Client: The target is a WG repeat-containing protein from Chryseobacterium fistulae, possibly just one domain of it.

Target: MCKNEFKQQQYQAYIMNGFYGIINKSTFVNAYDYKQFQIYPQYQYLHIMEGDDVSNPMIVASQNDLFGVIDIHDNVIIPFEYEDIKRNFSWKLGKMFEVSKDGKSYFYIDSHNQAY

Starting 75-residue minibinder: SDEAQLRILLPKYTVVANKLEKDEDNEELLAEITVILNQMVPIYKRVSSEIQKKIVKEMRKVSGAVAAVFLFFAH

Where is the site?

Consultant: It centres on the target's helical Phe89, Ser90, Lys92 and Leu93, strand residues Met96 and Tyr108, and loop residues including Gly94, Asp110 and Tyr116. Every structure and outcome here is computed, not measured.

Client: In helix 2, the binder's Glu27 forms a salt bridge with the target's Lys92. What does Glu27 to Phe do?

Consultant: The modelled interaction gets weaker, with no dependable binding geometry. A neutral ring cannot pair with lysine's charge, which may explain it.

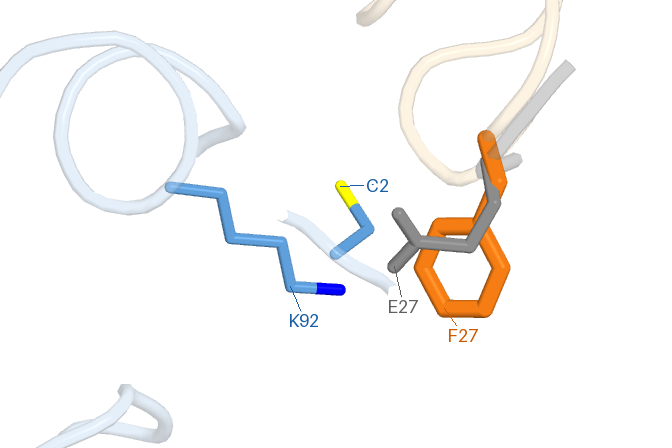
Glu27 to Phe beside Lys92 and Cys2, with the old side chain gray, the new orange and target residues blue. Only one of the repeated predictions is pictured each time, with dashes for its possible hydrogen bonds; the text follows the consensus of the predictions, so the two can differ.

Client: The binder's Ala65, in helix 4, touches the target's Phe89 and Tyr108, hydrogen bonding to the latter through its backbone. Ala65 to Lys?

Consultant: Predicted binding weakens, and the placement becomes uncertain. Lysine is probably too long to fit against those rings.

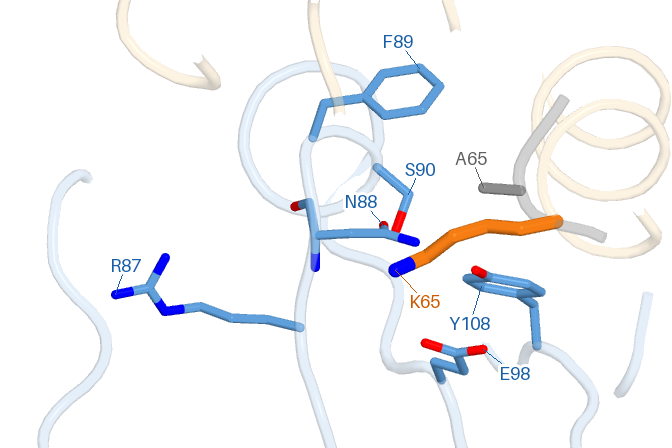
Ala65 to Lys, overlaid on the earlier pose, near Phe89 and Tyr108.

Client: What about Leu20 to Tyr with Glu21 to Asp? Both helix 1 residues lean on the target's Phe89.

Consultant: The pair weakens the modelled interaction and leaves no reliable pose. Extra bulk or shorter reach could disturb the cover over Phe89.

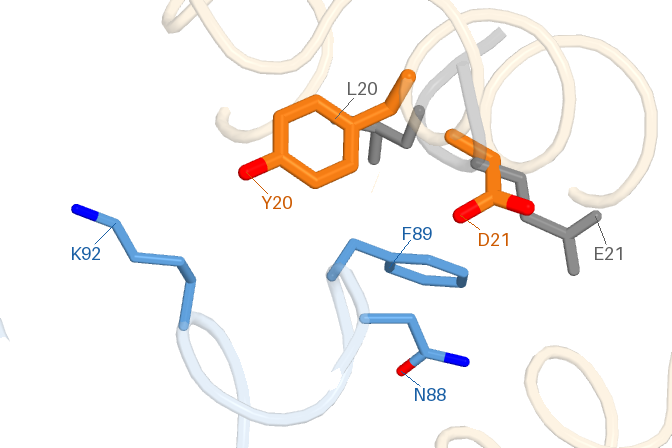
Leu20 to Tyr and Glu21 to Asp, overlaid on the earlier pose, near Phe89.

Client: And Leu20 to Phe with Glu24 to Asp? Both touch the target's Phe89, and loop residue Glu24 also meets Asn88 and pairs with Arg87.

Consultant: Weaker in the prediction, with uncertain docking. A ring may fit poorly at 20, though the aspartate could also be responsible.

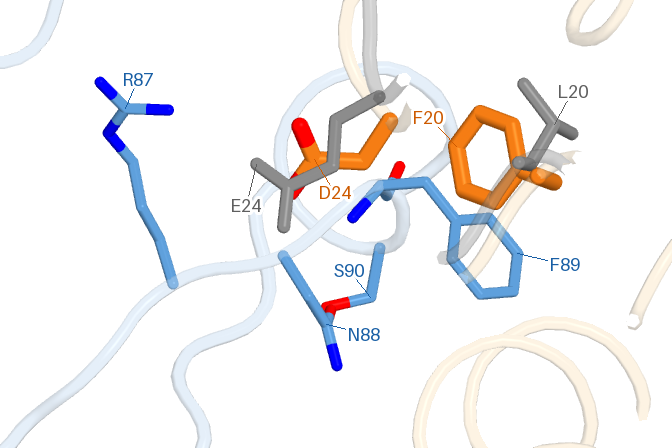
Leu20 to Phe and Glu24 to Asp, overlaid on the earlier pose, near Arg87 and Phe89.

Client: Take Glu27 to Asp, Leu71 to Ile and Phe72 to Leu. Glu27 pairs with the target's Lys92; in helix 4, Leu71 grazes Tyr116 and Phe72 rests on Gly94, Met96 and Tyr116.

Consultant: The modelled interaction weakens, without a trustworthy pose. Leucine may cover less of that patch, but no replacement is isolated.

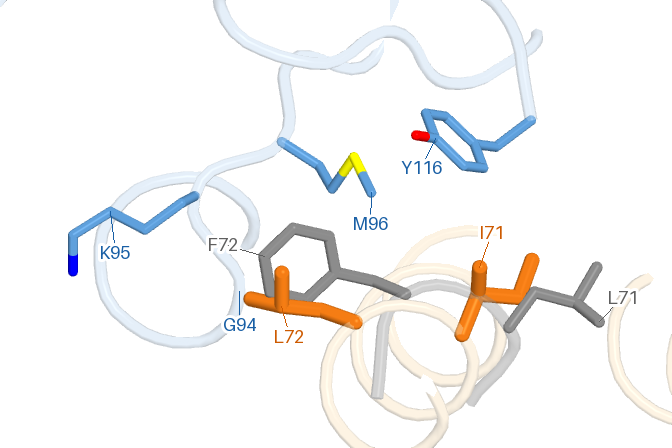
Leu71 to Ile and Phe72 to Leu near Gly94, Met96 and Tyr116.

Client: How about Lys19 to Ala, Glu27 to Asp and Gly64 to Arg? Lys19 has no steady contact, Glu27 has its salt bridge, and Gly64 in helix 4 skims the target's Tyr108.

Consultant: The modelled interaction gets stronger, so this variant becomes the incumbent, the design to beat. Ala19 makes no steady contact, Asp27 only brushes Lys92, and Arg64 grazes Tyr108. Those contacts don't explain the gain, though replacing glycine might steady the helix.

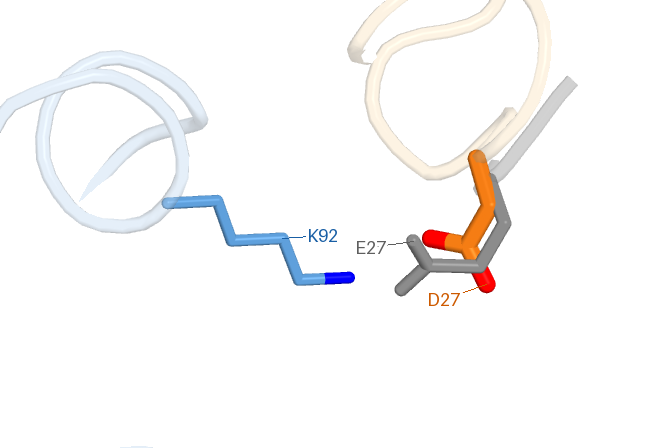
Glu27 to Asp beside Lys92.

Client: From that incumbent, Ala65 to Leu with His75 to Phe? Ala65 sits against the target's Phe89 and Tyr108, and terminal His75 against Tyr116.

Consultant: Predicted binding is much weaker, and no clear pose emerges. Crowding at 65 would agree with the lysine result, although Phe75 may contribute.

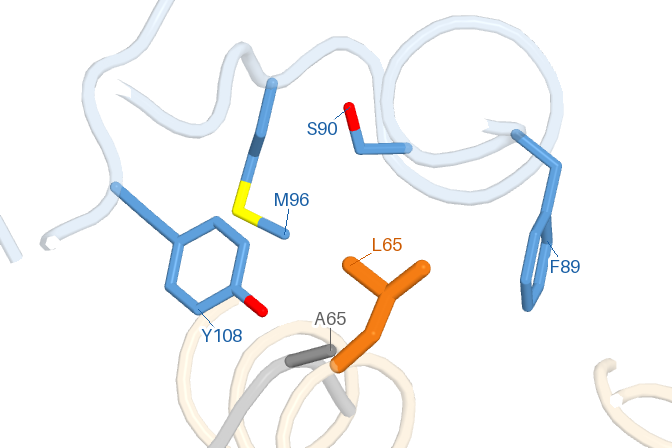
Ala65 to Leu near Phe89, Met96 and Tyr108.

Client: Arg64 only just reaches the target's Tyr108. What does Arg64 to Glu do?

Consultant: It greatly weakens the modelled interaction and unsettles the docking. So light a contact hardly explains that; perhaps negative charge is unwelcome here.

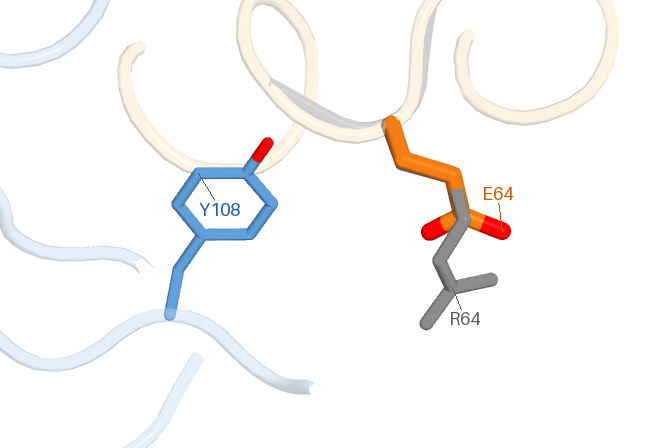
Arg64 to Glu, overlaid on the earlier pose, beside Tyr108.

Client: Consider Glu24 to Ser, Arg60 to Gln and Ala68 to Pro. Glu24 touches the target's Phe89, Arg60 in helix 3 brushes Tyr116, and Ala68 lies on Met96 and Tyr108.

Consultant: The computed interaction is far weaker, with no convincing placement. Proline is a plausible cause, since it breaks backbone hydrogen bonding and could distort helix 4.

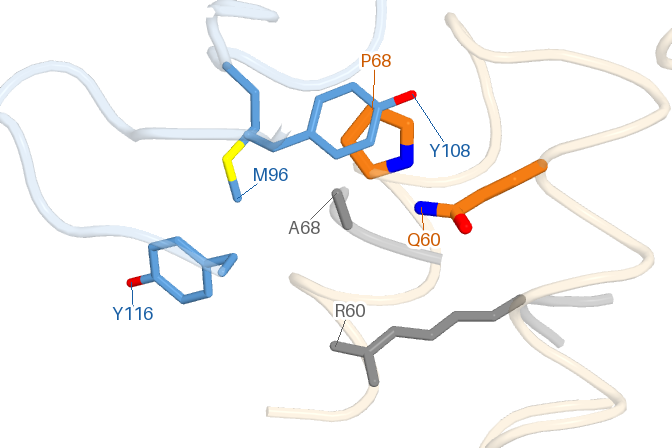
Arg60 to Gln and Ala68 to Pro near Met96, Tyr108 and Tyr116.

Client: What of Ala65 to Asp, by the target's Phe89 and Tyr108, together with His75 to Gln, by Tyr116?

Consultant: Modelled binding weakens sharply and the pose is unresolved. Burying a carboxylate against aromatic rings is probably costly.

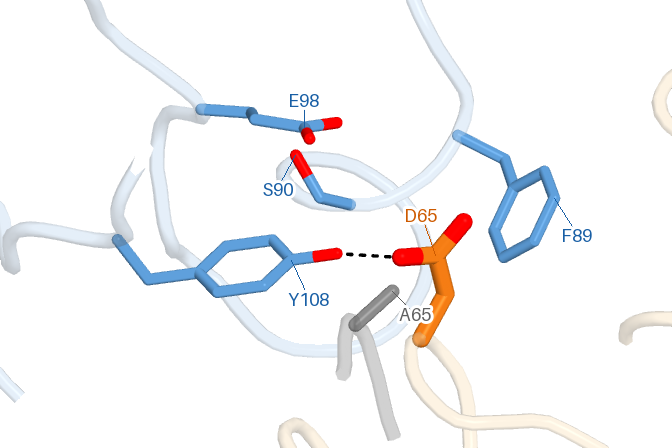
Ala65 to Asp near Phe89, Glu98 and Tyr108.

Client: Phe72 now contacts the target's Met96, Asp110 and Tyr116. Phe72 to Lys?

Consultant: This strengthens the modelled interaction and becomes the incumbent. Lys72 keeps those contacts and hydrogen bonds to Gly94's backbone, although the binder's Asp25 loses a salt bridge to Lys92. Lysine likely suits this patch because its carbon chain packs while its amine finds a polar partner.

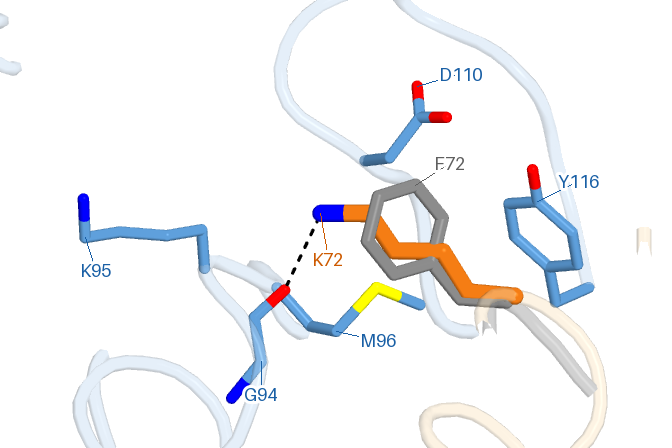
Phe72 to Lys near Gly94, Met96, Asp110 and Tyr116.

Client: Then Glu24 to Gly with His75 to Gln? They touch the target's Phe89 and Tyr116, respectively.

Consultant: Predicted binding gets stronger, and both replacements join the incumbent. Gln75 lies against Tyr116 and hydrogen bonds to it. Gly24 scarcely touches Phe89, while the binder's Leu30 now reaches that ring. Either the bond or a more flexible loop could help. It also suggests Asp65 caused the earlier loss alongside Gln75.

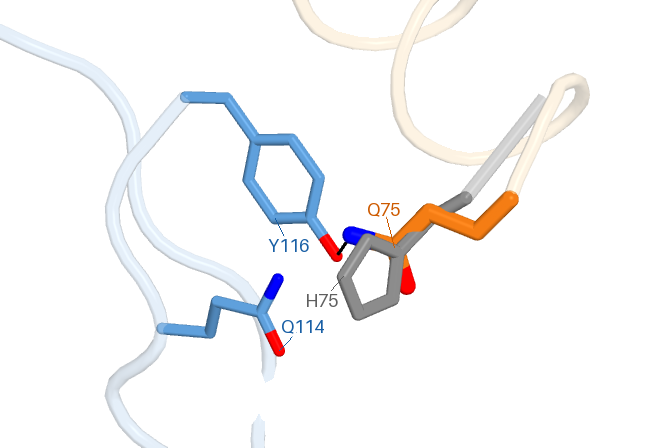
His75 to Gln near Gln114 and Tyr116.

Client: Val66, in helix 4, nestles against the target's Phe89 and Leu93. Val66 to Gly?

Consultant: The modelled interaction gets weaker. Gly66 retains only a faint touch on Phe89, though the binder's Val69 picks up Ser90. Lost hydrophobic packing and a looser helix are likely reasons.

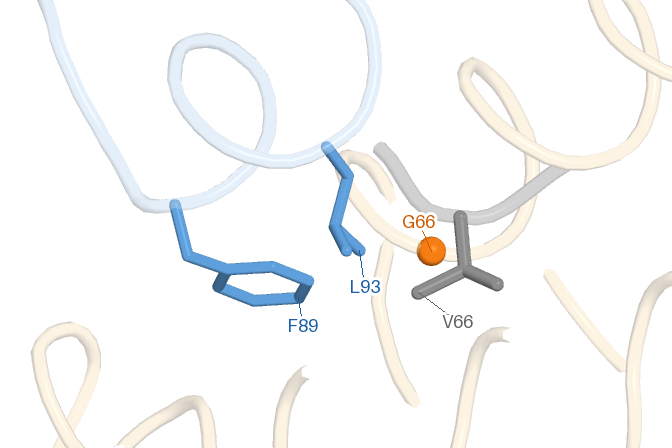
Val66 to Gly near Phe89 and Leu93.

Client: And Glu21 to Ile with Val66 to Phe? Both contact the target's Phe89, and Val66 also Leu93.

Consultant: Much weaker in the model, with no credible pose. Phenylalanine may overfill a space that glycine underfills, but Ile21 could share the blame.

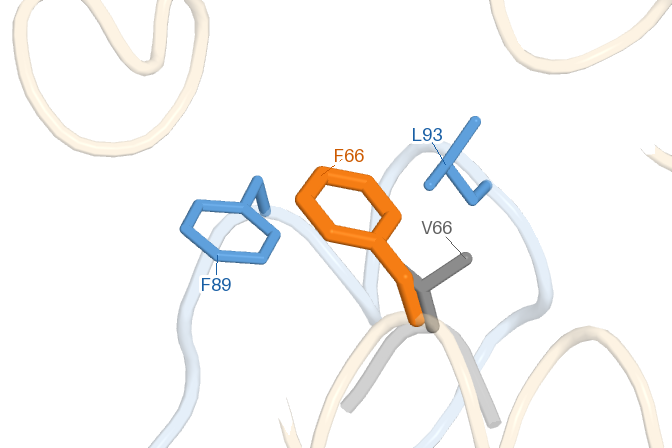
Val66 to Phe near Phe89 and Leu93.

Client: Suppose Glu21 to Asp, Arg64 to Asn and Lys72 to Met. Glu21 meets the target's Phe89, Arg64 now rests on Tyr108, and Lys72 bonds to Gly94 while touching Asp110 and Tyr116.

Consultant: Together they weaken the modelled interaction. Asp21 hardly reaches Phe89, Asn64 stays on Tyr108, and Met72 contacts Gly94, Met96 and Tyr116 without the hydrogen bond. Losing that bond may matter, as may the shorter reach at 21.

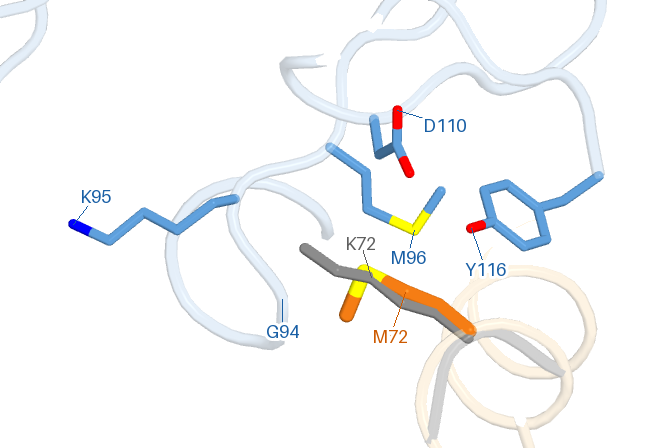
Lys72 to Met near Gly94, Met96, Asp110 and Tyr116.

Client: How do Glu21 to Lys, Arg60 to Glu and Ala68 to Pro fare? Glu21 contacts the target's Phe89, Arg60 grazes Tyr116, and Ala68 touches Tyr108.

Consultant: Predicted binding becomes far weaker, and the docking is undetermined. Proline is again suspect, but the charge reversals cloud the cause.

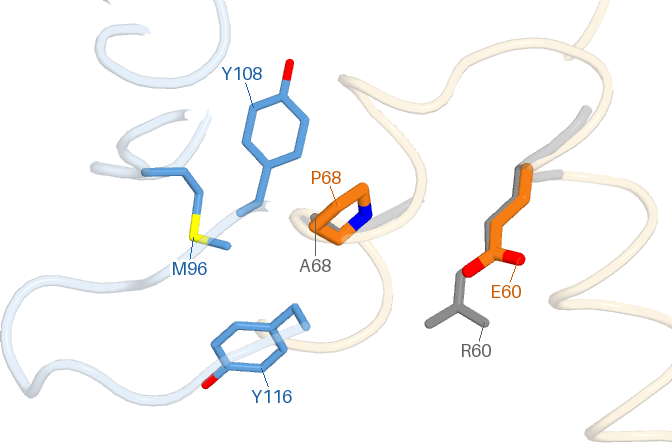
Arg60 to Glu and Ala68 to Pro, overlaid on the earlier pose, near Met96, Tyr108 and Tyr116.

Client: Glu28, in helix 2, makes no steady target contact. Glu28 to Val?

Consultant: The modelled interaction is essentially unchanged, and the incumbent stays. Valine doesn't engage the target either, which probably explains the tolerance.

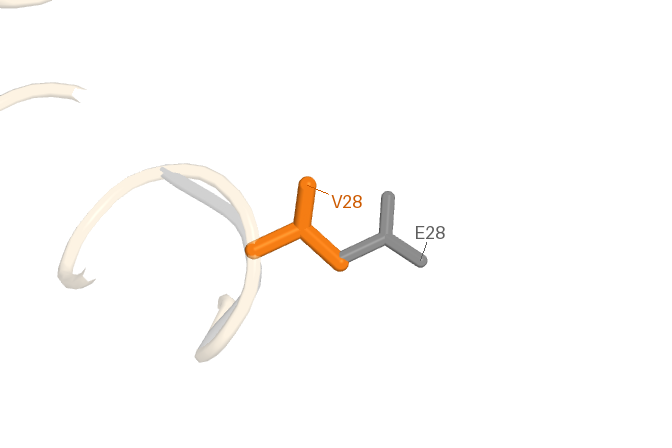
Glu28 to Val, with no target residue close enough to draw.

Client: What about Leu20 to Lys with Arg60 to Tyr? Leu20 lies on the target's Phe89, and Arg60 brushes Tyr116.

Consultant: The modelled interaction is much weaker, with no settled pose. Leucine may fit Phe89 better than charged or aromatic side chains, although position 20 never changes alone.

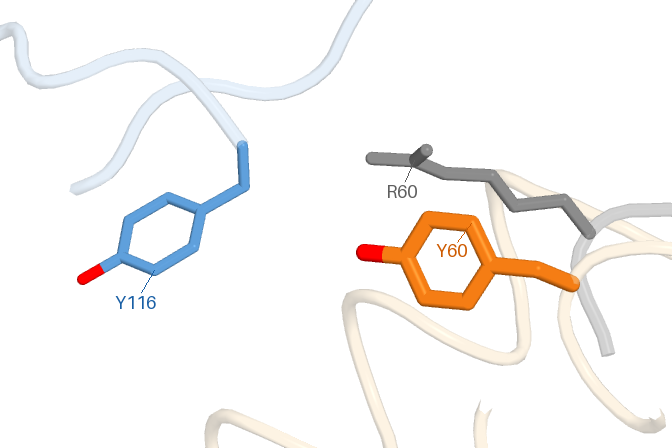
Arg60 to Tyr beside Tyr116.

Client: Which design comes out best overall?

Consultant: The incumbent carrying Ala19, Gly24, Asp27, Arg64, Lys72 and Gln75. Its predicted binding is far stronger than the starting design's, with a confidently modelled interface.

Its sequence: SDEAQLRILLPKYTVVANALEKDGDNDELLAEITVILNQMVPIYKRVSSEIQKKIVKEMRKVSRAVAAVFLKFAQ

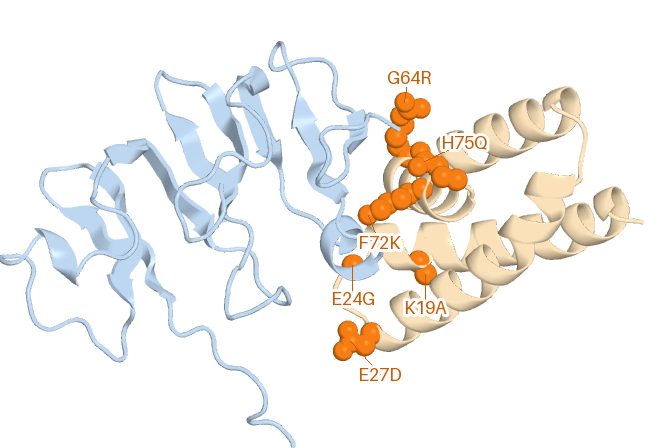
The final complex, target pale blue and binder pale orange, with side chains that differ from the start as orange spheres.

Client: So what does this target want from a binder?

Consultant: The predictions favor close, mostly aliphatic packing around the target's Phe89 and Leu93, supplied by the binder's Leu20, Leu30, Ile33, Val66 and Val69, with Glu21 also reaching Phe89. Against the target's Tyr108, they favor small alanines at 65 and 68, and arginine over glutamate at 64. Toward Gly94 and Tyr116, they favor side chains that both pack and hydrogen bond, as Lys72 and Gln75 do. The starting salt bridges appear dispensable.

They argue against bulk or charge at 65, negative charge at 64, phenylalanine at 27 and glycine at 66. Proline at 68, phenylalanine at 66 and replacements at 20, 21 or 60 also look unfavorable, though that evidence comes only from combined replacements.